# Shaping a minibinder against a VapC family toxin

How does a small protein grip a greasy patch ringed by negative charge? This site on a bacterial VapC family toxin, from a type II toxin-antitoxin system, presents aromatic and aliphatic side chains among glutamates and an aspartate. The binder, 64 residues long, must cover the nonpolar surface while leaving those acids either water or a polar partner.

All structures and binding effects here are computed, and none of these binders has been made or assayed.

Target sequence: MSKYVLDASAILAFLNEEPGSERVAQVIEGASVSTVNLSEVITKLIDTEMPEDEIALVMDYLAVQIQVYDPEDAWHTARLRAATRNQGLSLGDRACLGLAQKLGHTALTADRAWGELAIDIPVELLR

Starting binder: RRRRSPAREVSAMAKRQLRPILKAFFALVGGEEVDDDLSDDELDATMDRYLRLRDELERAERRQ

Structure prediction before any mutation:
Amino acid sequence: MSKYVLDASAILAFLNEEPGSERVAQVIEGASVSTVNLSEVITKLIDTEMPEDEIALVMDYLAVQIQVYDPEDAWHTARLRAATRNQGLSLGDRACLGLAQKLGHTALTADRAWGELAIDIPVELLR
Amino acid sequence: RRRRSPAREVSAMAKRQLRPILKAFFALVGGEEVDDDLSDDELDATMDRYLRLRDELERAERRQ
Repeated sequence: MSKYVLDASAILAFLNEEPGSERVAQVIEGASVSTVNLSEVITKLIDTEMPEDEIALVMDYLAVQIQVYDPEDAWHTARLRAATRNQGLSLGDRACLGLAQKLGHTALTADRAWGELAIDIPVELLR
Repeated sequence: RRRRSPAREVSAMAKRQLRPILKAFFALVGGEEVDDDLSDDELDATMDRYLRLRDELERAERRQ
């Protein structure tokens, strides 16, 4: 059974019931999320003016495996810059891809730009 | 102050984010559909069920 690493766009698509939400629902049990991407999700929820105790509640209800970003992840992230430069992927995007590579999992995203990447990391697009 | 009544303390904004989580959980664990049109009381009960089942599953995993 394949396992997934979710970027912030996939998590937000799930929480907001955007196109692709049902696909995330199918794989979210046991899916991994880097603390870098978790910070991006929390940032978006703060931007909607959701109280922080309610953000914490939502995060507690979310059944994902939180993966603490460590120095090994920093190397993986850094190494991905050259292969992803032309697509304009952020630090957070490369942290997600690097985690997927580290775990041997598939990266799941709503960002179509990832579909054009010439990398050995498996990527699935939600839409 | 009633800290154990999540639905009464939870804003509408947060409830919108919790619905897909609850729907995914009960579809996966019990083959149940959670109605999109839950009243506040029904949502509160669903959240309580979620927490109880999650606690039971976590305890079962620890006993292995």

Every mutation is in the binder. Each mutant is built on and compared with the reference, the best design so far, beginning with the starting binder.

## p.Val29His

Binder Val29, in the first helix, has no steady contact with the target. What would you expect from p.Val29His?

Result: Expect stronger binding, probably. His29 forms a hydrogen bond with target Glu29, which suggests that a polar side chain can use an acidic neighbour that valine cannot. This mutant becomes the reference.

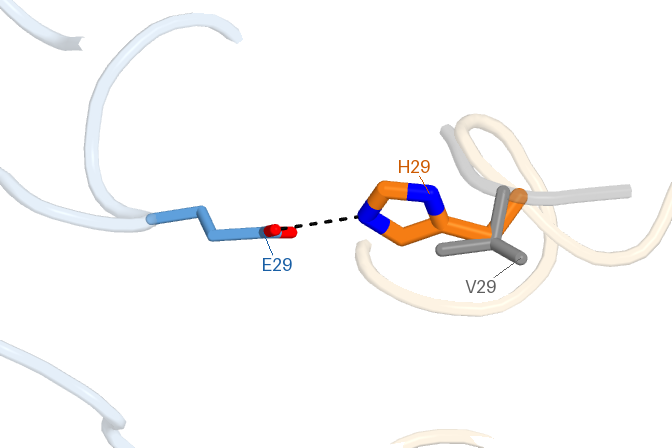
Binder p.Val29His beside target Glu29, with the old side chain gray, the new one orange and target residues blue, as in all close-ups. Each close-up shows one of several predicted models, with close polar atoms joined by dashes; some don't hold up in repeat predictions, and the text doesn't count them.

## p.Arg54Ser

Binder Arg54, in the second helix, forms a salt bridge with target Asp60 and a hydrogen bond to its backbone. Imagine a mutant differing only by p.Arg54Ser. How would its predicted affinity compare?

Result: Lower predicted affinity than the reference. Ser54 makes no lasting target contact, presumably because it lacks arginine's reach and positive charge. Arg54 stays.

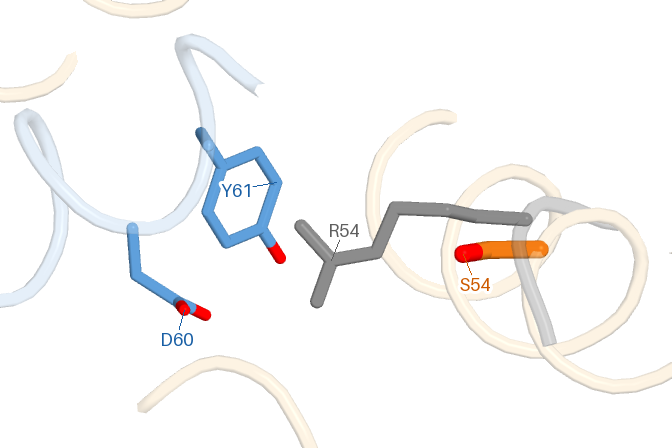
Binder p.Arg54Ser with target Asp60 and Tyr61.

## p.Arg54Asn

Asparagine offers a neutral amide in place of the same arginine that pairs with target Asp60. How would you describe the impact of p.Arg54Asn?

Result: Negative, by prediction. Asn54 finds no steady partner, and binder Met47, Tyr50 and Leu51 each lose an interaction with target Tyr61. The arginine, which is kept, may help seat the second helix.

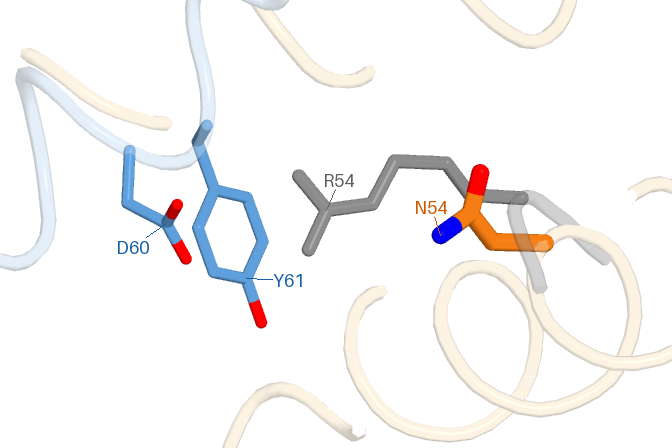
Binder p.Arg54Asn with target Asp60 and Tyr61.

## p.Ala14Gln/p.Ile21Leu

In the binder's first helix, Ala14 rests against target Glu54, while Ile21 nestles among target Phe14, Leu15, Tyr61 and Leu62. What is p.Ala14Gln/p.Ile21Leu likely to do to binding?

Result: It is predicted to diminish binding greatly, and the mutant cannot be placed reliably on the target. Glutamine may crowd a tight spot, or leucine's different branching may fit the hydrophobic cluster poorly. The effects cannot be separated, and neither mutation is kept.

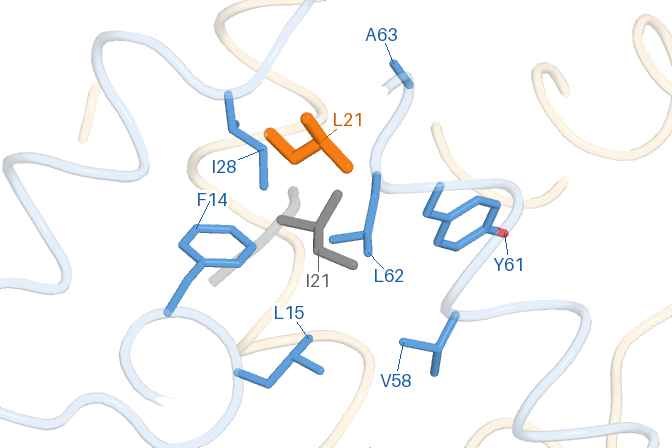
Binder p.Ile21Leu amid target residues including Phe14, Leu15, Tyr61 and Leu62.

## p.Val10Arg

Binder Val10, in the loop before the first helix, only grazes target Glu54 and Leu57. What would you expect if p.Val10Arg were applied?

Result: Expect weaker binding. Arg10 brushes target Leu57 and forms no salt bridge, while binder Ser11 loses its backbone hydrogen bond to target Glu54. The arginine may disturb the loop without getting any return on its charge. The reference stands.

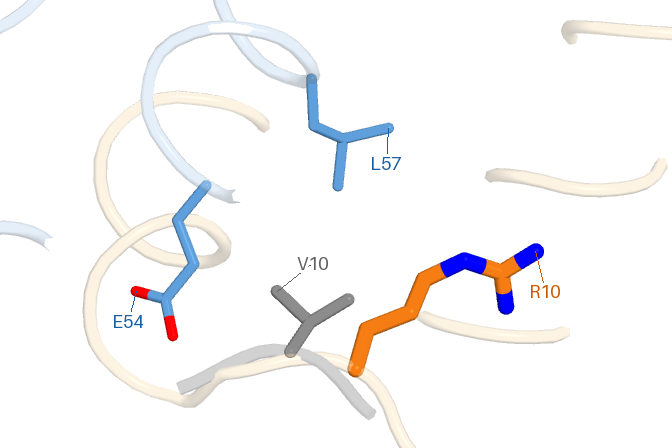
Binder p.Val10Arg near target Glu54 and Leu57.

## p.Pro20Leu/p.Arg54Asn

Binder Pro20, in the first helix, lies against target Phe14, Leu15 and Glu17, and binder Arg54 pairs with target Asp60. Imagine the reference with p.Pro20Leu/p.Arg54Asn. How would it compare?

Result: Far lower predicted affinity, with no trustworthy bound arrangement. Since p.Arg54Asn alone costs less, the leucine probably adds damage, perhaps by overfilling the space that proline's compact ring occupies. Both mutations are dropped.

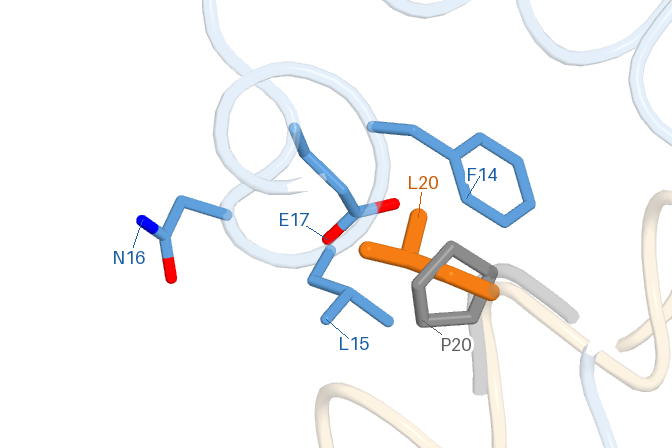
Binder p.Pro20Leu, laid onto the earlier design's pose, with target Phe14, Leu15, Asn16 and Glu17.

## p.Tyr50Ile

Binder Tyr50, in the second helix, leans on target Tyr61 and hydrogen-bonds to its backbone. How would you describe the impact of p.Tyr50Ile?

Result: Strongly negative in the prediction, which leaves the binder's position uncertain. Isoleucine has neither the ring nor the hydroxyl, so it probably gives up both interactions. Tyr50 remains.

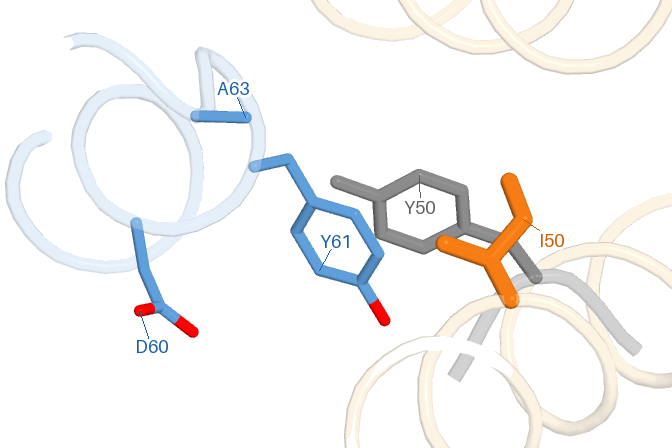
Binder p.Tyr50Ile with target Asp60, Tyr61 and Ala63.

## p.Gln17Val

Binder Gln17, in the first helix, touches target Leu15, Met50 and Val58 and hydrogen-bonds to target Asn16. What is p.Gln17Val likely to do?

Result: Likely little, as predicted binding is about the same. Val17 keeps target Leu15 and Val58 but gives up the other contacts. The hydrogen bond may be worth little more than the bonds to water that it replaces. The reference is unchanged.

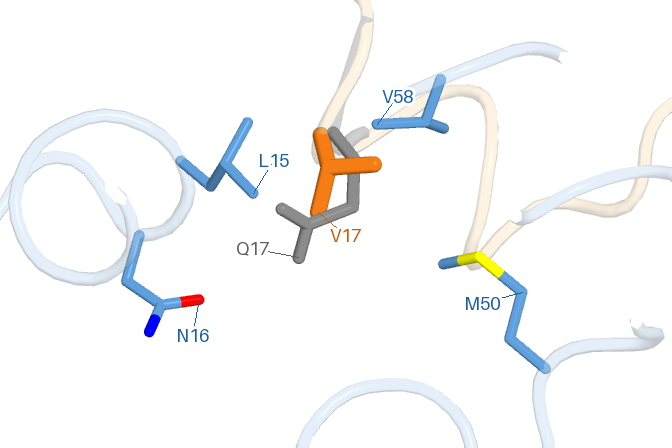
Binder p.Gln17Val with target Leu15, Asn16, Met50 and Val58.

## p.Tyr50Trp

Tryptophan puts a larger aromatic group where binder Tyr50 meets target Tyr61 and bonds to its backbone. What would you expect from p.Tyr50Trp?

Result: Expect much weaker binding. No dependable complex emerges. With both isoleucine and tryptophan faring badly, the position seems to need tyrosine's particular shape and hydroxyl placement, beyond mere hydrophobic bulk. Tyrosine is retained.

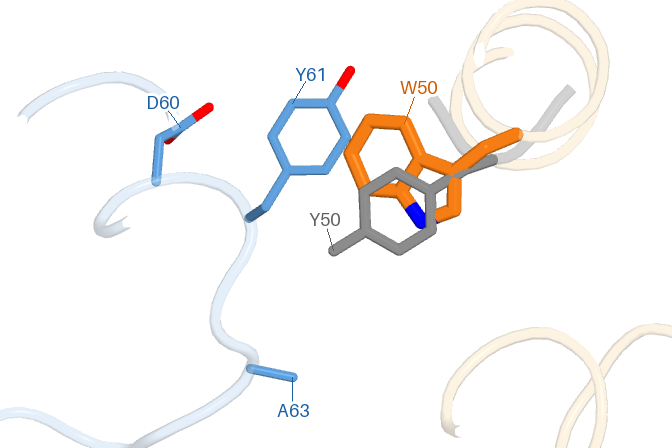
Binder p.Tyr50Trp with target Asp60, Tyr61 and Ala63.

## p.Met13Leu

Binder Met13, early in the first helix, contacts target Thr48, Glu49 and Met50. Imagine changing only this residue, by p.Met13Leu. How would the modelled affinity compare?

Result: Higher modelled affinity than the reference. Leu13 still meets target Thr48 and Met50, while binder Ala14 gains contact with target Met50 and binder Leu28 with target Glu29. The shorter, less flexible leucine may let the helix settle more snugly. This mutant is the new reference.

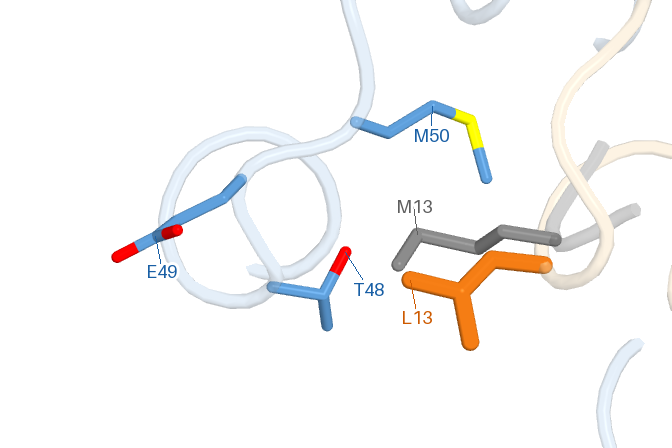
Binder p.Met13Leu with target Thr48, Glu49 and Met50.

## p.Gln17Ser

In this reference, binder Gln17 touches target Leu15 and Val58 and hydrogen-bonds to target Asn16. How would you describe the impact of p.Gln17Ser?

Result: Negligible, as computed. Ser17 keeps both nonpolar neighbours and loses the hydrogen bond, again suggesting that this bond contributes little. The serine is not carried forward.

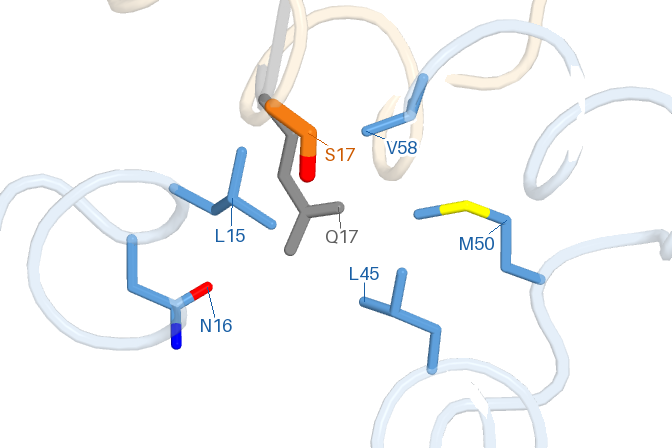
Binder p.Gln17Ser with target Leu15, Asn16, Leu45, Met50 and Val58.

## p.Leu13Phe

Binder Leu13 sits against target Thr48 and Met50. What is p.Leu13Phe, which puts an aromatic ring there, likely to do to binding?

Result: It is predicted to diminish binding sharply. Phe13 touches the same residues, binder Ala14 loses target Met50, and binder Val10 gains target Leu57. The rigid ring may shift the helix, although these modest contact changes do not explain so large a drop. Leu13 stays.

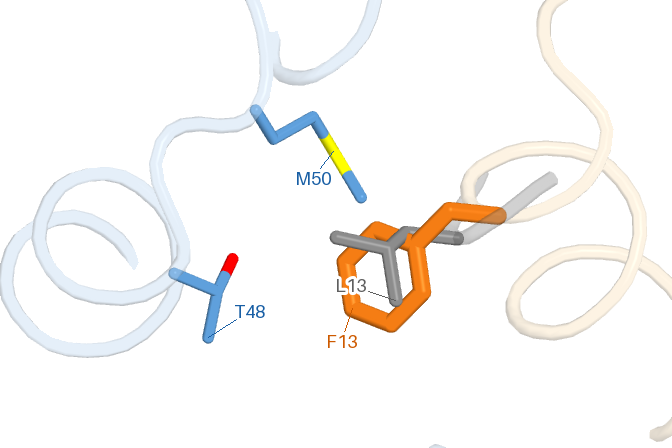
Binder p.Leu13Phe with target Thr48 and Met50.

## p.Val10Tyr/p.Ala27Arg

Binder Val10 skims target Glu54 and Leu57, while binder Ala27, in the first helix, has no consistent target partner. What would you expect from p.Val10Tyr/p.Ala27Arg?

Result: Expect weaker binding. Tyr10 makes the same glancing contacts, Arg27 only just reaches target Glu22, and binder Ala14 loses target Met50. The larger side chains seem to add no firm interaction, but neither can be blamed individually. The pair is set aside.

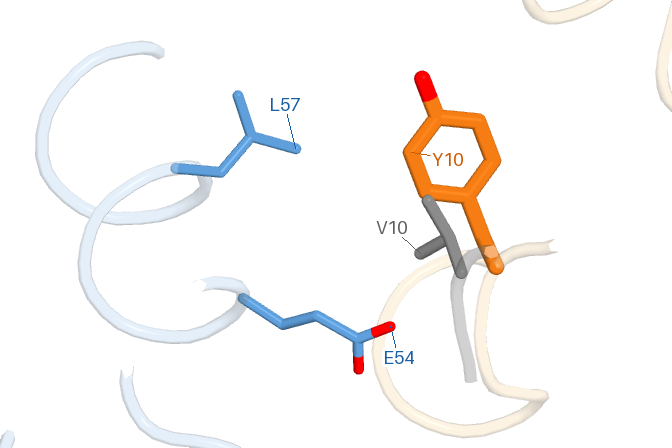
Binder p.Val10Tyr with target Glu54 and Leu57.

## p.Ser11Asn

Binder Ser11, in the loop, holds target Glu54 through backbone and side-chain hydrogen bonds. Imagine a version differing only by p.Ser11Asn. How would it compare?

Result: Far lower predicted affinity than the reference. Asn11 keeps both kinds of bond and also presses against target Glu54, so the contacts do not account for the loss. Serine's small size may suit the entry to the helix, and it is kept.

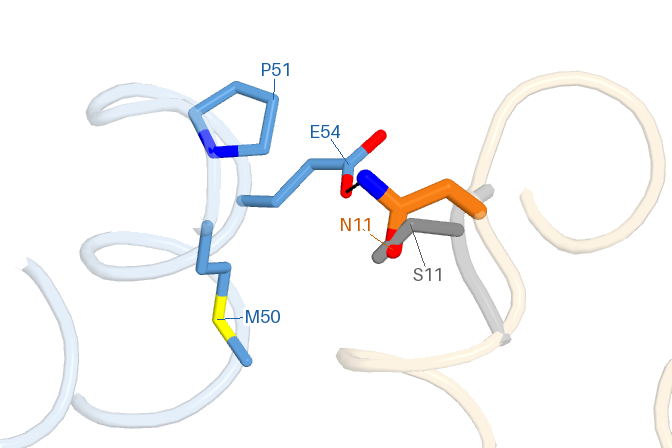
Binder p.Ser11Asn with target Met50, Pro51 and Glu54.

## p.Leu28Met

Binder Leu28, late in the first helix, rests on target Glu29. How would you describe the impact of p.Leu28Met?

Result: Negligible, according to the prediction. Met28 makes only light contact with target Ala25, Gln26 and Glu29, so close packing at this edge appears to matter little. The reference keeps leucine.

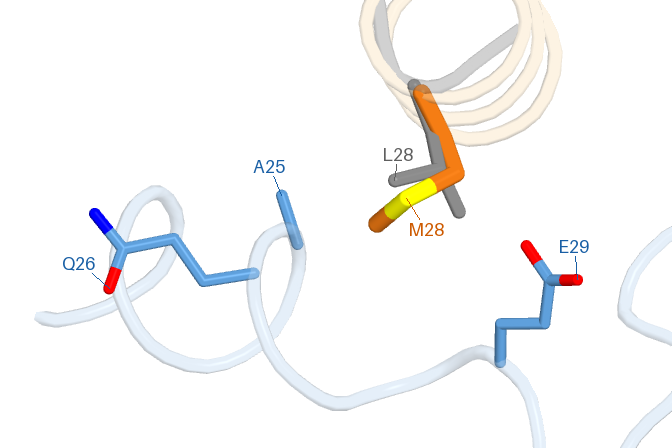
Binder p.Leu28Met with target Ala25, Gln26 and Glu29.

## p.Val10Tyr/p.Gln17Met

Binder Val10 lies at the fringe of target Glu54 and Leu57. Binder Gln17 meets target Leu15 and Val58 and bonds to target Asn16. What is p.Val10Tyr/p.Gln17Met likely to do to binding?

Result: It is predicted to enhance binding. Tyr10 now lies against target Leu57, and Met17 reaches target Leu15 and Leu45 without the hydrogen bond. Binder Ala14 loses target Met50, and binder Leu18 loses target Val58. The new hydrophobic contacts plausibly outweigh these losses, though neither mutation is examined alone. Both enter the reference.

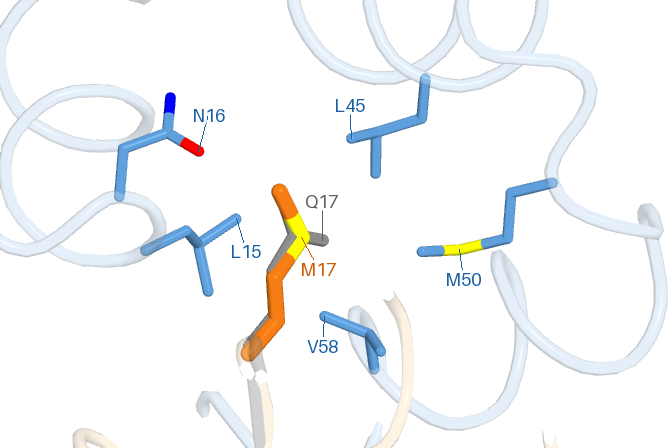
Binder p.Gln17Met with target Leu15, Asn16, Leu45, Met50 and Val58.

## p.Leu51Gln

Binder Leu51, in the second helix, is among the side chains surrounding target Tyr61. What would you expect if p.Leu51Gln were applied?

Result: Expect much weaker binding. Gln51 scarcely reaches target Tyr61. Binder Arg8 gains a salt bridge with target Asp53, and binder Leu18 and Met47 gain contacts with target Val58 and Leu57, respectively, but these do not compensate. A polar amide is probably poor cover for the aromatic ring, and Leu51 remains.

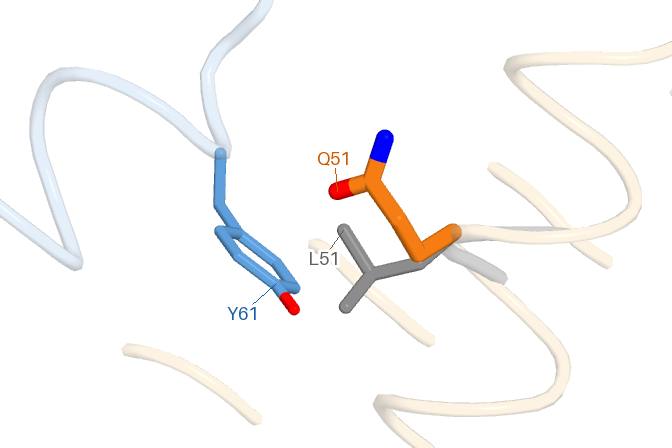
Binder p.Leu51Gln with target Tyr61.

## p.Leu13Tyr/p.Leu18Trp

In the binder's first helix, Leu13 contacts target Thr48 and Met50, and Leu18 contacts target Tyr61. Imagine both made aromatic by p.Leu13Tyr/p.Leu18Trp. How would the mutant compare?

Result: Far lower computed affinity, with no reliable placement on the target. Crowding is a plausible cause, consistent with phenylalanine at binder position 13, but the share of each mutation is unknown. Neither is adopted.

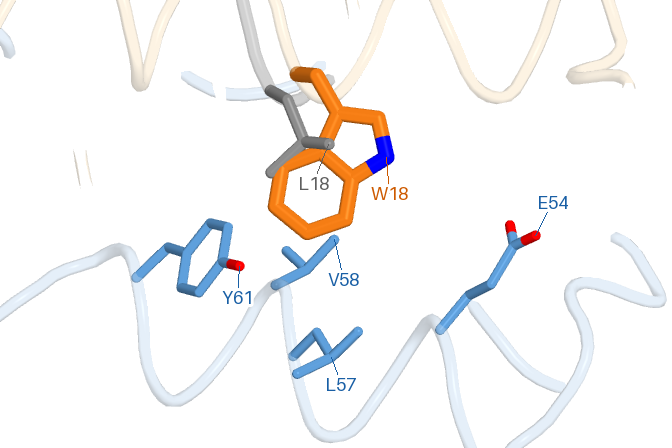
Binder p.Leu18Trp with target Glu54, Leu57, Val58 and Tyr61.

## Which design ranks highest?

The best design carries p.Val10Tyr/p.Met13Leu/p.Gln17Met/p.Val29His. It is predicted to bind far better than the starting binder, and its interface is modelled with confidence.

Final binder: RRRRSPAREYSALAKRMLRPILKAFFALHGGEEVDDDLSDDELDATMDRYLRLRDELERAERRQ

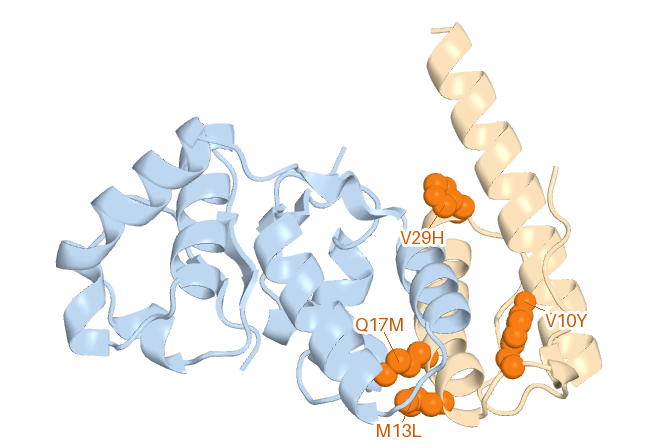
The whole final complex, with the target pale blue, the binder pale orange and the side chains that differ from the start as orange spheres.

## What does this target want from a binder?

The predictions favor a closely fitted hydrophobic centre. Binder Leu18, Ile21, Leu22, Met47, Tyr50 and Leu51 surround target Tyr61, while binder Pro20, Ile21 and Ala24 cover target Phe14. Here the clearest evidence supports tyrosine at binder position 50, which combines packing with a hydrogen bond, and nonpolar leucine at 51. Against target Thr48 and Met50, leucine is the preferred residue at binder position 13. Binder Tyr10 and Met17 are favored together, extending coverage to target Leu57 and Leu45.

Around the acidic rim, the predictions favor polar partners of suitable length: small binder Ser11 for target Glu54, binder His29 for target Glu29, and long, positive binder Arg54 for target Asp60. Binder Lys23 also pairs with target Glu17, though no mutant probes it. Binder positions 17 and 28 tolerate the alternatives tried.

The predictions argue against shortening binder Arg54, replacing Tyr50, making position 51 polar, or placing an aromatic ring at 13, asparagine at 11 or arginine at 10. Changes at binder positions 14, 18, 20, 21 and 27 also call for caution, although that evidence comes only from paired mutations.